Engineer: The target is a DUF4258 domain-containing protein from Acidithiobacillus: MTIRGIAESTLDAVLRNPGQIVTVKNGLVAYQSVVFSDTGPNMLIRVIVTHGELPLRVVTVYQTSKITKYWRAS

The starting antibody Fv, with heavy (HC) and light (LC) chains each numbered sequentially, is: VH: EVQLVESGGGLVQPGGSLRLSCAASGFTDEYYQDHWVRQAPGKGLEWVASISIKTGRTSYADSVKGRFTISADTSKNTAYLQMNSLRAEDTAVYYCARAVYKRYGDYYQGNGMDYWGQGTLVTVSS VL: DIQMTQSPSSLSASVGDRVTITCRASQSIGNYLAWYQQKPGKAPKLLIYSASSLQSGVPSRFSGSRSGTDFTLTISSLQPEDFATYYCQQNYVGSPEWTFGQGTKVEIK

Folding the sequences together gives this model.
Amino acid sequence: MTIRGIAESTLDAVLRNPGQIVTVKNGLVAYQSVVFSDTGPNMLIRVIVTHGELPLRVVTVYQTSKITKYWRAS
Amino acid sequence: EVQLVESGGGLVQPGGSLRLSCAASGFTDEYYQDHWVRQAPGKGLEWVASISIKTGRTSYADSVKGRFTISADTSKNTAYLQMNSLRAEDTAVYYCARAVYKRYGDYYQGNGMDYWGQGTLVTVSS
Amino acid sequence: DIQMTQSPSSLSASVGDRVTITCRASQSIGNYLAWYQQKPGKAPKLLIYSASSLQSGVPSRFSGSRSGTDFTLTISSLQPEDFATYYCQQNYVGSPEWTFGQGTKVEIK
């Protein structure tokens, strides 16, 4: 299954081993990682999930080439 | 002071089962992953499995998929590795390790496996 | 699956020597690479994370660098306590497995 062009395995990898976990508004958290490619641009995968409850629920997922907009402390 | 302590290792026959425990103490971080890493006698490190505590997502090395199950009980601050259908090549020292996400303002970042237990020996032999 | 090819498998060196250990990833992993030190009978210890960042409490003689898929651990002036086995490890979040290199044993000459 893919969501907005993102393979389920990539989604699961970001949730298992995120590069960063970023606080987002309204009780949401972004699990996010930079995905690297031999030929294409690097992309930031952002998985937006509910915070503070288990199991976490995925609210949405997207990818962007605008990494510096969302990546922290760089 | 933080500590990870493995237990449950021992001698088991091929085809048998064993459950390892990793008791954590002194940790206050809300985001982390627990990992099992093994080392056969005289050999290098081999990553075995992980669990992300907040999502419950698990991952396994191909060599153990279908035979090993990682789990965690956050009320006991303990991670587990259930090992079934054991083989001679599973003989190793098993380490638990924790990858902690440290807080930096409005985000958390993980650096790798920054905490390790002492290891517990599993011997699979007839 | 991402292979980590580490070299050399062993080396002999004297106190004060500059030691260099390399690791190559089979595909791009960015800076998602860590270095560990392991002494006999002990658990591994994290030295370097994110390819070049020094873990807290690790002496500044240790450093890491990256060029593409090639990674280097350098010990600028080897000390007696540095005789150990060193492992690289990829923790690229696009990989389902976290792969270690085979290790480099640094021995006293």

Analyst: All structures and outcomes here are computed predictions, not measurements.

Engineer: What does HC p.Tyr31Lys do in the first round?

Analyst: It is predicted to bind far worse. In CDR-H1, the tyrosine rests against target Ile21 and His51 and hydrogen-bonds to that histidine. The lysine variant has no reliable pose, but a flexible, charged chain is probably a poor substitute for the ring.

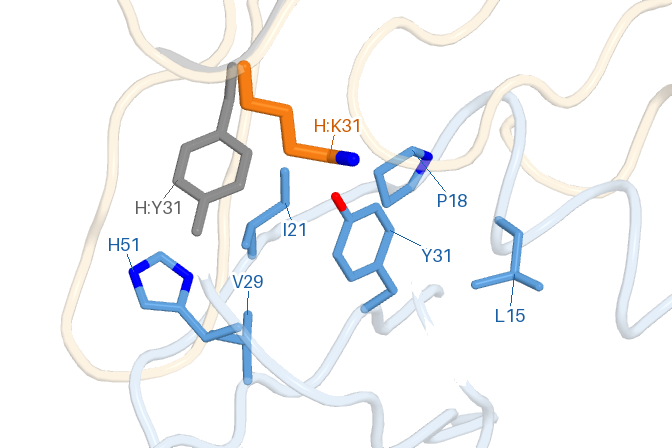
HC p.Tyr31Lys is overlaid on the starting pose near target Ile21 and His51, with the old side chain gray, the new orange and target residues blue. Throughout, dashed lines are the polar contacts of just the one model drawn; the description keeps to bonds found in a majority of the models.

Engineer: And HC p.Asp106Ser?

Analyst: That is expected to hurt badly. This CDR-H3 aspartate pairs its backbone with target Thr23 and forms a salt bridge with target Arg72. Serine cannot keep the charge pair, but without a trustworthy pose the cause stays open.

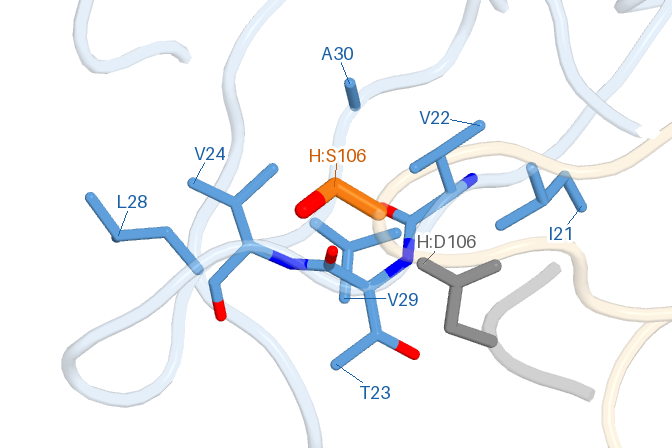
HC p.Asp106Ser is overlaid on the starting pose near target Val22 and Thr23.

Engineer: How about HC p.Tyr101Arg + LC p.Ile29Ala?

Analyst: The pair is predicted to bind much worse, so the starting design remains the current lead. HC Tyr101 in CDR-H3 covers target Pro18 and Ile21 and hydrogen-bonds to Asn17 and the Pro18 backbone. LC Ile29 in CDR-L1 only grazes target Phe36. Losing the tyrosine seems the likelier cause, though the variant's pose is uncertain and neither replacement is isolated.

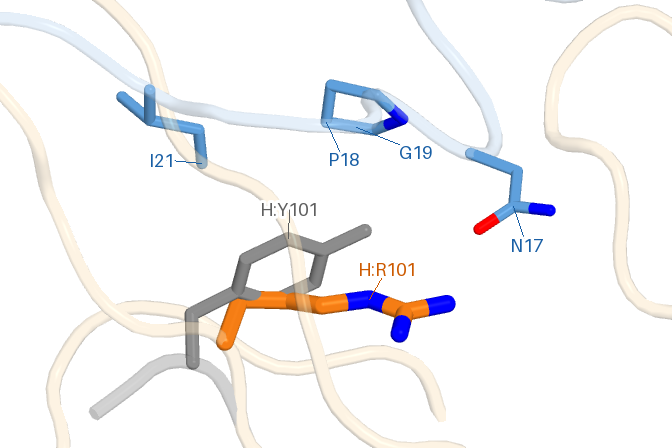
HC p.Tyr101Arg is overlaid on the starting pose near target Asn17, Pro18 and Ile21.

Engineer: What comes of HC p.Lys54Phe + HC p.Tyr107Ile?

Analyst: This is expected to help, and both replacements enter the current lead. In CDR-H2, Lys54 hardly reaches the target, whereas phenylalanine settles against target Pro18, Ile21 and Tyr31, a largely nonpolar patch suited to a ring. In CDR-H3, isoleucine keeps the tyrosine's packing with target Val22 and Arg72 but gives up Gln20 and Ala73. New hydrogen bonds also link HC Glu30 to target His51 and HC Thr55 to the target Leu15 backbone. This round alone cannot divide the credit.

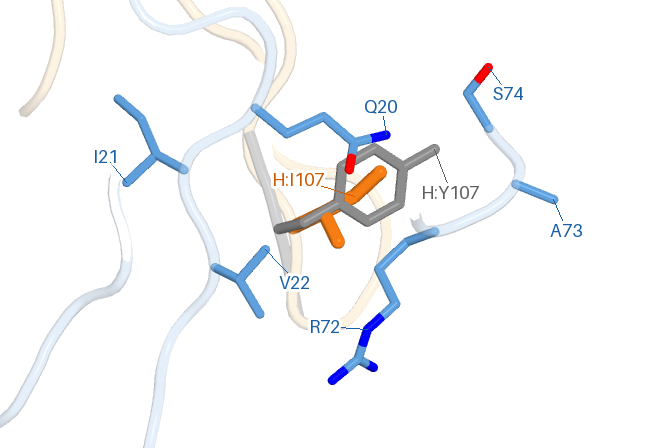
HC p.Tyr107Ile is shown with target Gln20, Val22, Arg72 and Ala73.

Engineer: On that background, what about HC p.Ser52Asp + LC p.Gly30Ser?

Analyst: The prediction is worse binding. HC Ser52 in CDR-H2 only skims target Leu15 and Arg16, while aspartate hydrogen-bonds to target Tyr31, and the new LC serine lies against target Phe36. However, HC Phe54 shifts from target Pro18 and Ile21 to Val29 and His51, and HC Gln33 loses its bond to target Asn17. The new contacts may not repay that disturbance.

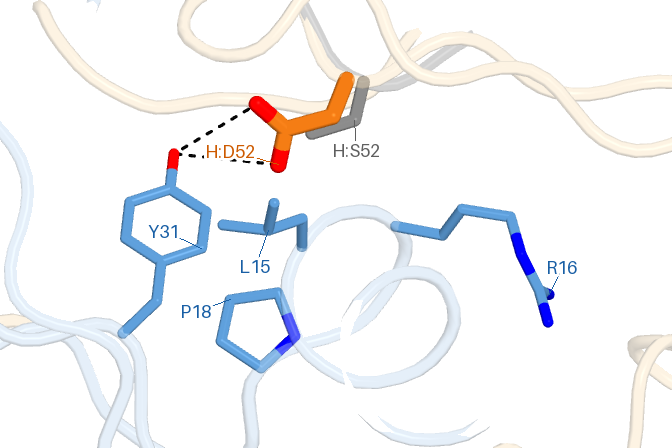
HC p.Ser52Asp is shown with target Leu15, Arg16 and Tyr31.

Engineer: What happens with HC p.Gln33Glu?

Analyst: It is expected to hurt a great deal. The CDR-H1 glutamine hydrogen-bonds to target Asn17 and the Arg16 backbone, whereas glutamate merely leans on Asn17. The shapes are similar, but a carboxylate cannot donate hydrogen bonds, which probably matters here. LC Asn91 also loses its backbone bond to target Asn17, and HC Phe54 leaves target Pro18 and Ile21.

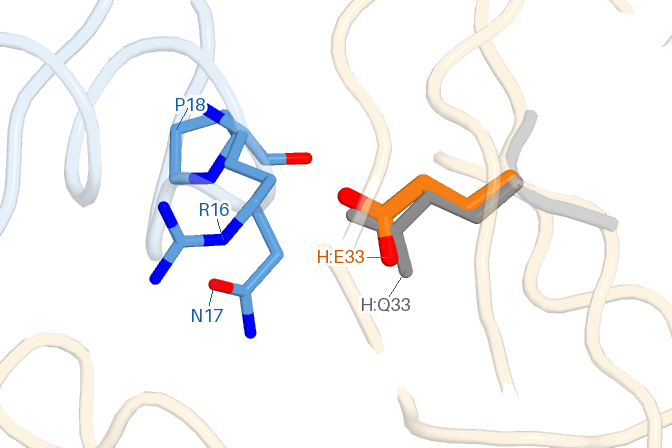
HC p.Gln33Glu is shown with target Arg16, Asn17 and Pro18.

Engineer: And HC p.Ile107Leu?

Analyst: Predicted binding is about the same, so isoleucine stays. Leucine still touches target Arg72 and trades Val22 for Gln20 and Ser74. These similarly sized nonpolar side chains seem to serve equally well.

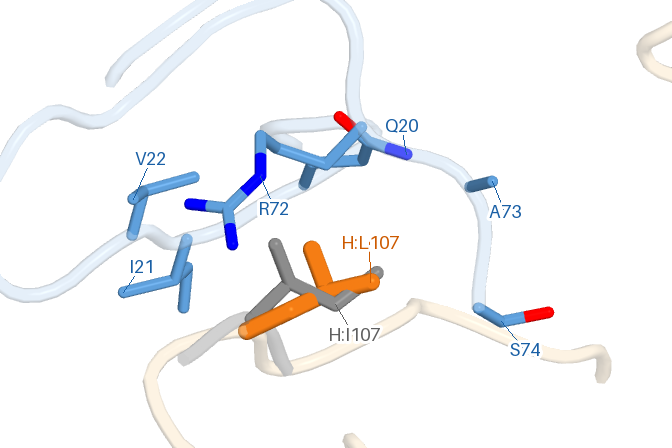
HC p.Ile107Leu is shown with target Gln20, Val22, Arg72 and Ser74.

Engineer: How does HC p.Asp106Asn fare?

Analyst: It is expected to make little difference and is not kept. Asparagine loses the salt bridge to target Arg72 but retains the backbone pairing with target Thr23 and adds hydrogen bonding to that residue. The charge therefore looks dispensable in this lead. Serine, tried on the starting design, may have lacked the shape or reach that aspartate and asparagine share.

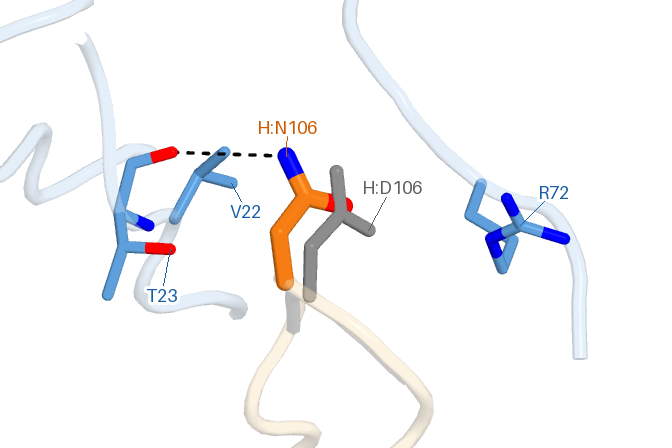
HC p.Asp106Asn is shown with target Val22, Thr23 and Arg72.

Engineer: What about HC p.Arg57His?

Analyst: That variant is predicted to bind far worse. In the current lead, this CDR-H2 arginine lies along target Leu15 and Arg16 and forms a salt bridge with Asp12 on the same helix. Histidine keeps the packing but loses the bridge. It is shorter and mostly uncharged, so a long, positive side chain appears important.

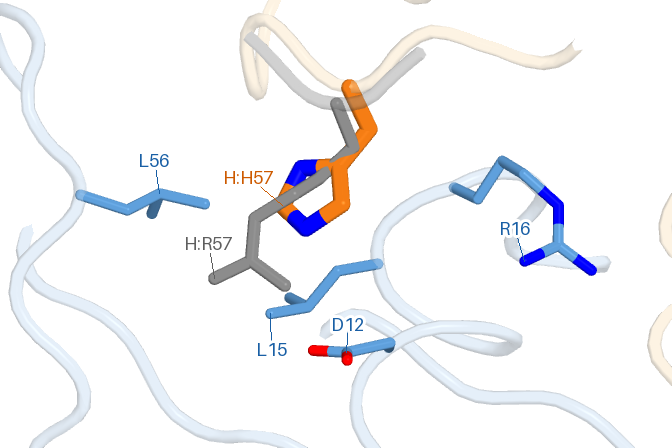
HC p.Arg57His is shown with target Asp12, Leu15 and Arg16.

Engineer: What does LC p.Ile29Val do?

Analyst: No real change is expected, and the current lead stands. Either side chain just brushes target Phe36. A hydrogen bond appears between HC Ser59 and target Arg16, without evident benefit.

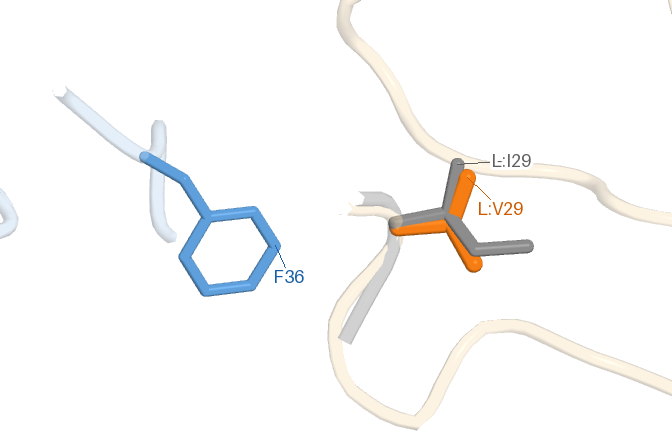
LC p.Ile29Val is shown with target Phe36.

Engineer: And HC p.Ser52Arg?

Analyst: It is expected to hurt severely. Arginine makes more contact than serine, hydrogen-bonding to target Tyr31 and the Leu15 backbone and pressing against Arg16. Yet HC Phe54 loses its hold on target Pro18, Ile21 and Tyr31. Since aspartate's round also displaced that ring, larger residues of either charge may crowd it out.

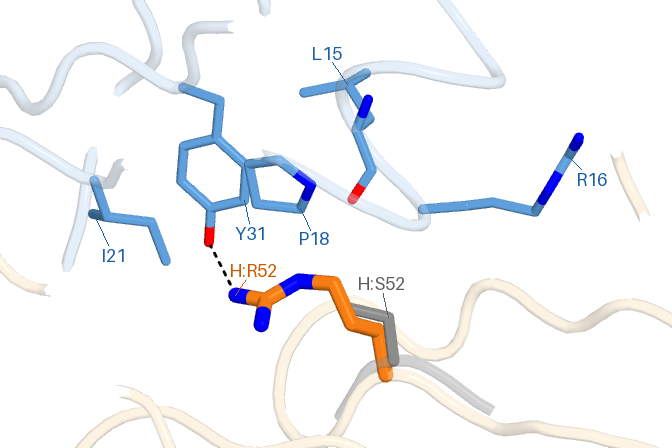
HC p.Ser52Arg is shown with target Leu15, Arg16, Pro18, Ile21 and Tyr31.

Engineer: How about HC p.Thr55Met + LC p.Tyr92Met?

Analyst: Together they are predicted to bind much worse. In CDR-H2, methionine keeps threonine's packing with target Leu15, Tyr31 and Leu56 but loses the hydrogen bond to the Leu15 backbone. In CDR-L3, Tyr92 lies against target Phe36 and bonds to its backbone, while methionine scarcely reaches it. HC Phe54 also slips off target Pro18. Both replacements remove a hydroxyl, and either could be responsible.

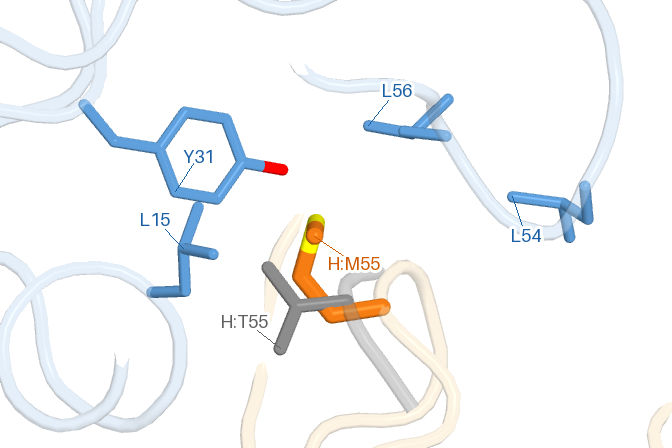
HC p.Thr55Met is shown with target Leu15, Tyr31 and Leu56.

Engineer: What follows from HC p.Glu30Tyr + HC p.Tyr108Met?

Analyst: The expected effect is roughly neutral, and neither is kept. In CDR-H1, position 30 exchanges a hydrogen bond to target His51 for packing against it. In CDR-H3, methionine loses tyrosine's packing on target Ile21 but preserves their backbone pairing, while HC Asp106 loses its pairing with target Thr23. Both positions may be tolerant, or gains and losses may cancel.

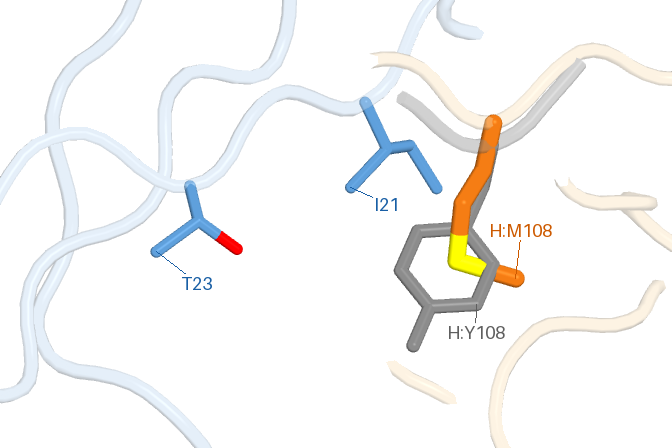
HC p.Tyr108Met is shown with target Ile21 and Thr23.

Engineer: And LC p.Ser28Gly?

Analyst: Predicted binding is essentially unchanged, so serine stays. This CDR-L1 position has only glancing contact with target Phe36 before and after, so its side chain probably contributes little.

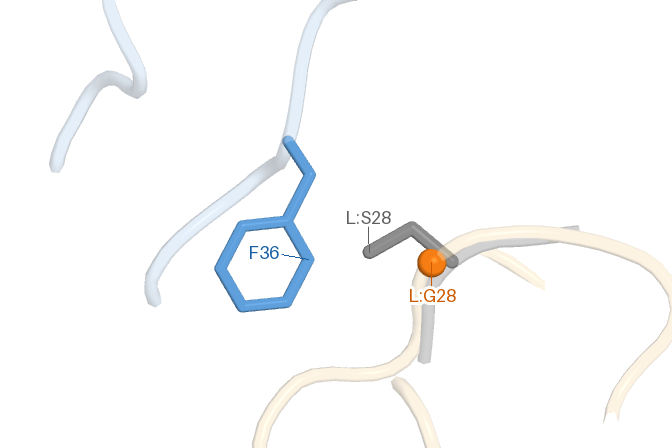
LC p.Ser28Gly is shown with target Phe36.

Engineer: What does HC p.Ile107Tyr do?

Analyst: It is predicted to bind better and becomes the current lead. The restored tyrosine keeps contact with target Val22 and Arg72, adds Gln20, and hydrogen-bonds to the backbone of Ala73 and Ser74. HC Gln109 also gains packing against target Gln20. A long ring tipped with a hydroxyl seems to span this site as neither isoleucine nor leucine can.

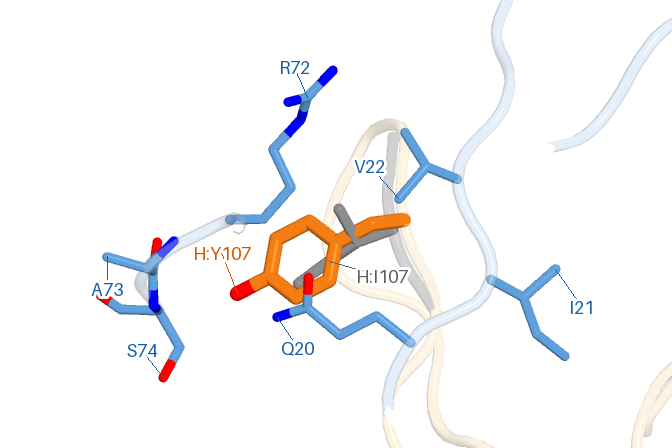
HC p.Ile107Tyr is shown with target Gln20, Val22, Arg72, Ala73 and Ser74.

Engineer: What about HC p.Tyr107Val + LC p.Ser28Pro?

Analyst: That is expected to hurt, so the current lead holds. Valine still touches target Gln20, Val22 and Arg72 but loses the bonds to Ala73 and Ser74. Proline, like serine, only grazes target Phe36. New bonds from HC Gln109 and Gly110 to the target Gly19 backbone apparently do not compensate. Losing tyrosine is the likelier cause, although proline could also strain its loop.

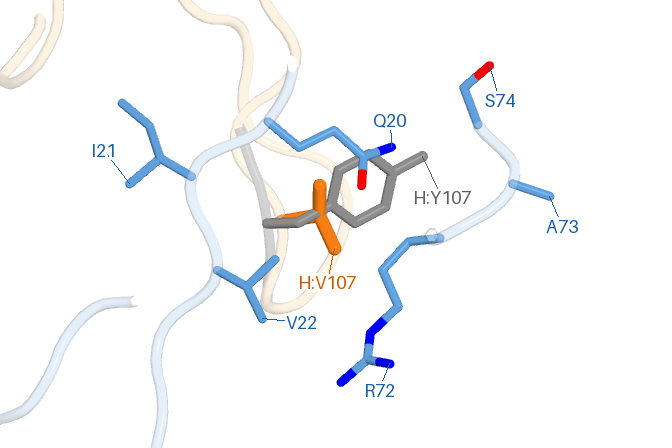
HC p.Tyr107Val is shown with target Gln20, Val22, Arg72, Ala73 and Ser74.

Engineer: Which design is best overall?

Analyst: The lead from round 15: VH: EVQLVESGGGLVQPGGSLRLSCAASGFTDEYYQDHWVRQAPGKGLEWVASISIFTGRTSYADSVKGRFTISADTSKNTAYLQMNSLRAEDTAVYYCARAVYKRYGDYYQGNGMDYWGQGTLVTVSS VL: DIQMTQSPSSLSASVGDRVTITCRASQSIGNYLAWYQQKPGKAPKLLIYSASSLQSGVPSRFSGSRSGTDFTLTISSLQPEDFATYYCQQNYVGSPEWTFGQGTKVEIK

Its modelled interface is confident, and it is predicted to bind far better than the start. It differs only by HC p.Lys54Phe, so that replacement earns the credit.

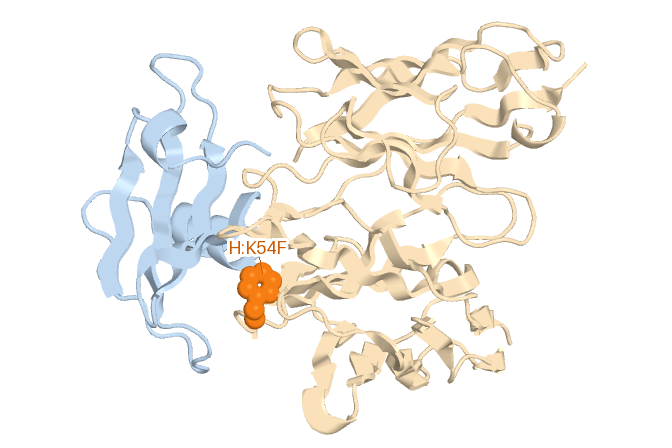
The final complex has the target in pale blue, the binder in pale orange and the changed side chain as orange spheres.

Engineer: So what does this target want from a binder?

Analyst: The predictions favor rings around target Pro18 and Ile21, supplied by HC Phe54, Tyr31 and probably Tyr101, with a small residue at HC 52 leaving room. They favor HC Gln33 for hydrogen bonds to target Arg16 and Asn17, and HC Arg57 for pairing with target Asp12. CDR-H3 should follow the target strand at Ile21 to Thr23, with aspartate or asparagine at HC 106 and tyrosine at HC 107 reaching the target's C-terminus. HC Thr55 and LC Tyr92 are worth keeping, though they were only changed together, while LC 28 and 29 tolerate modest changes.

The predictions argue against swapping those rings for charged or aliphatic side chains, and against glutamate at HC 33, histidine at HC 57 or serine at HC 106. Above all, they discourage adding contacts that push HC Phe54 off its nonpolar patch.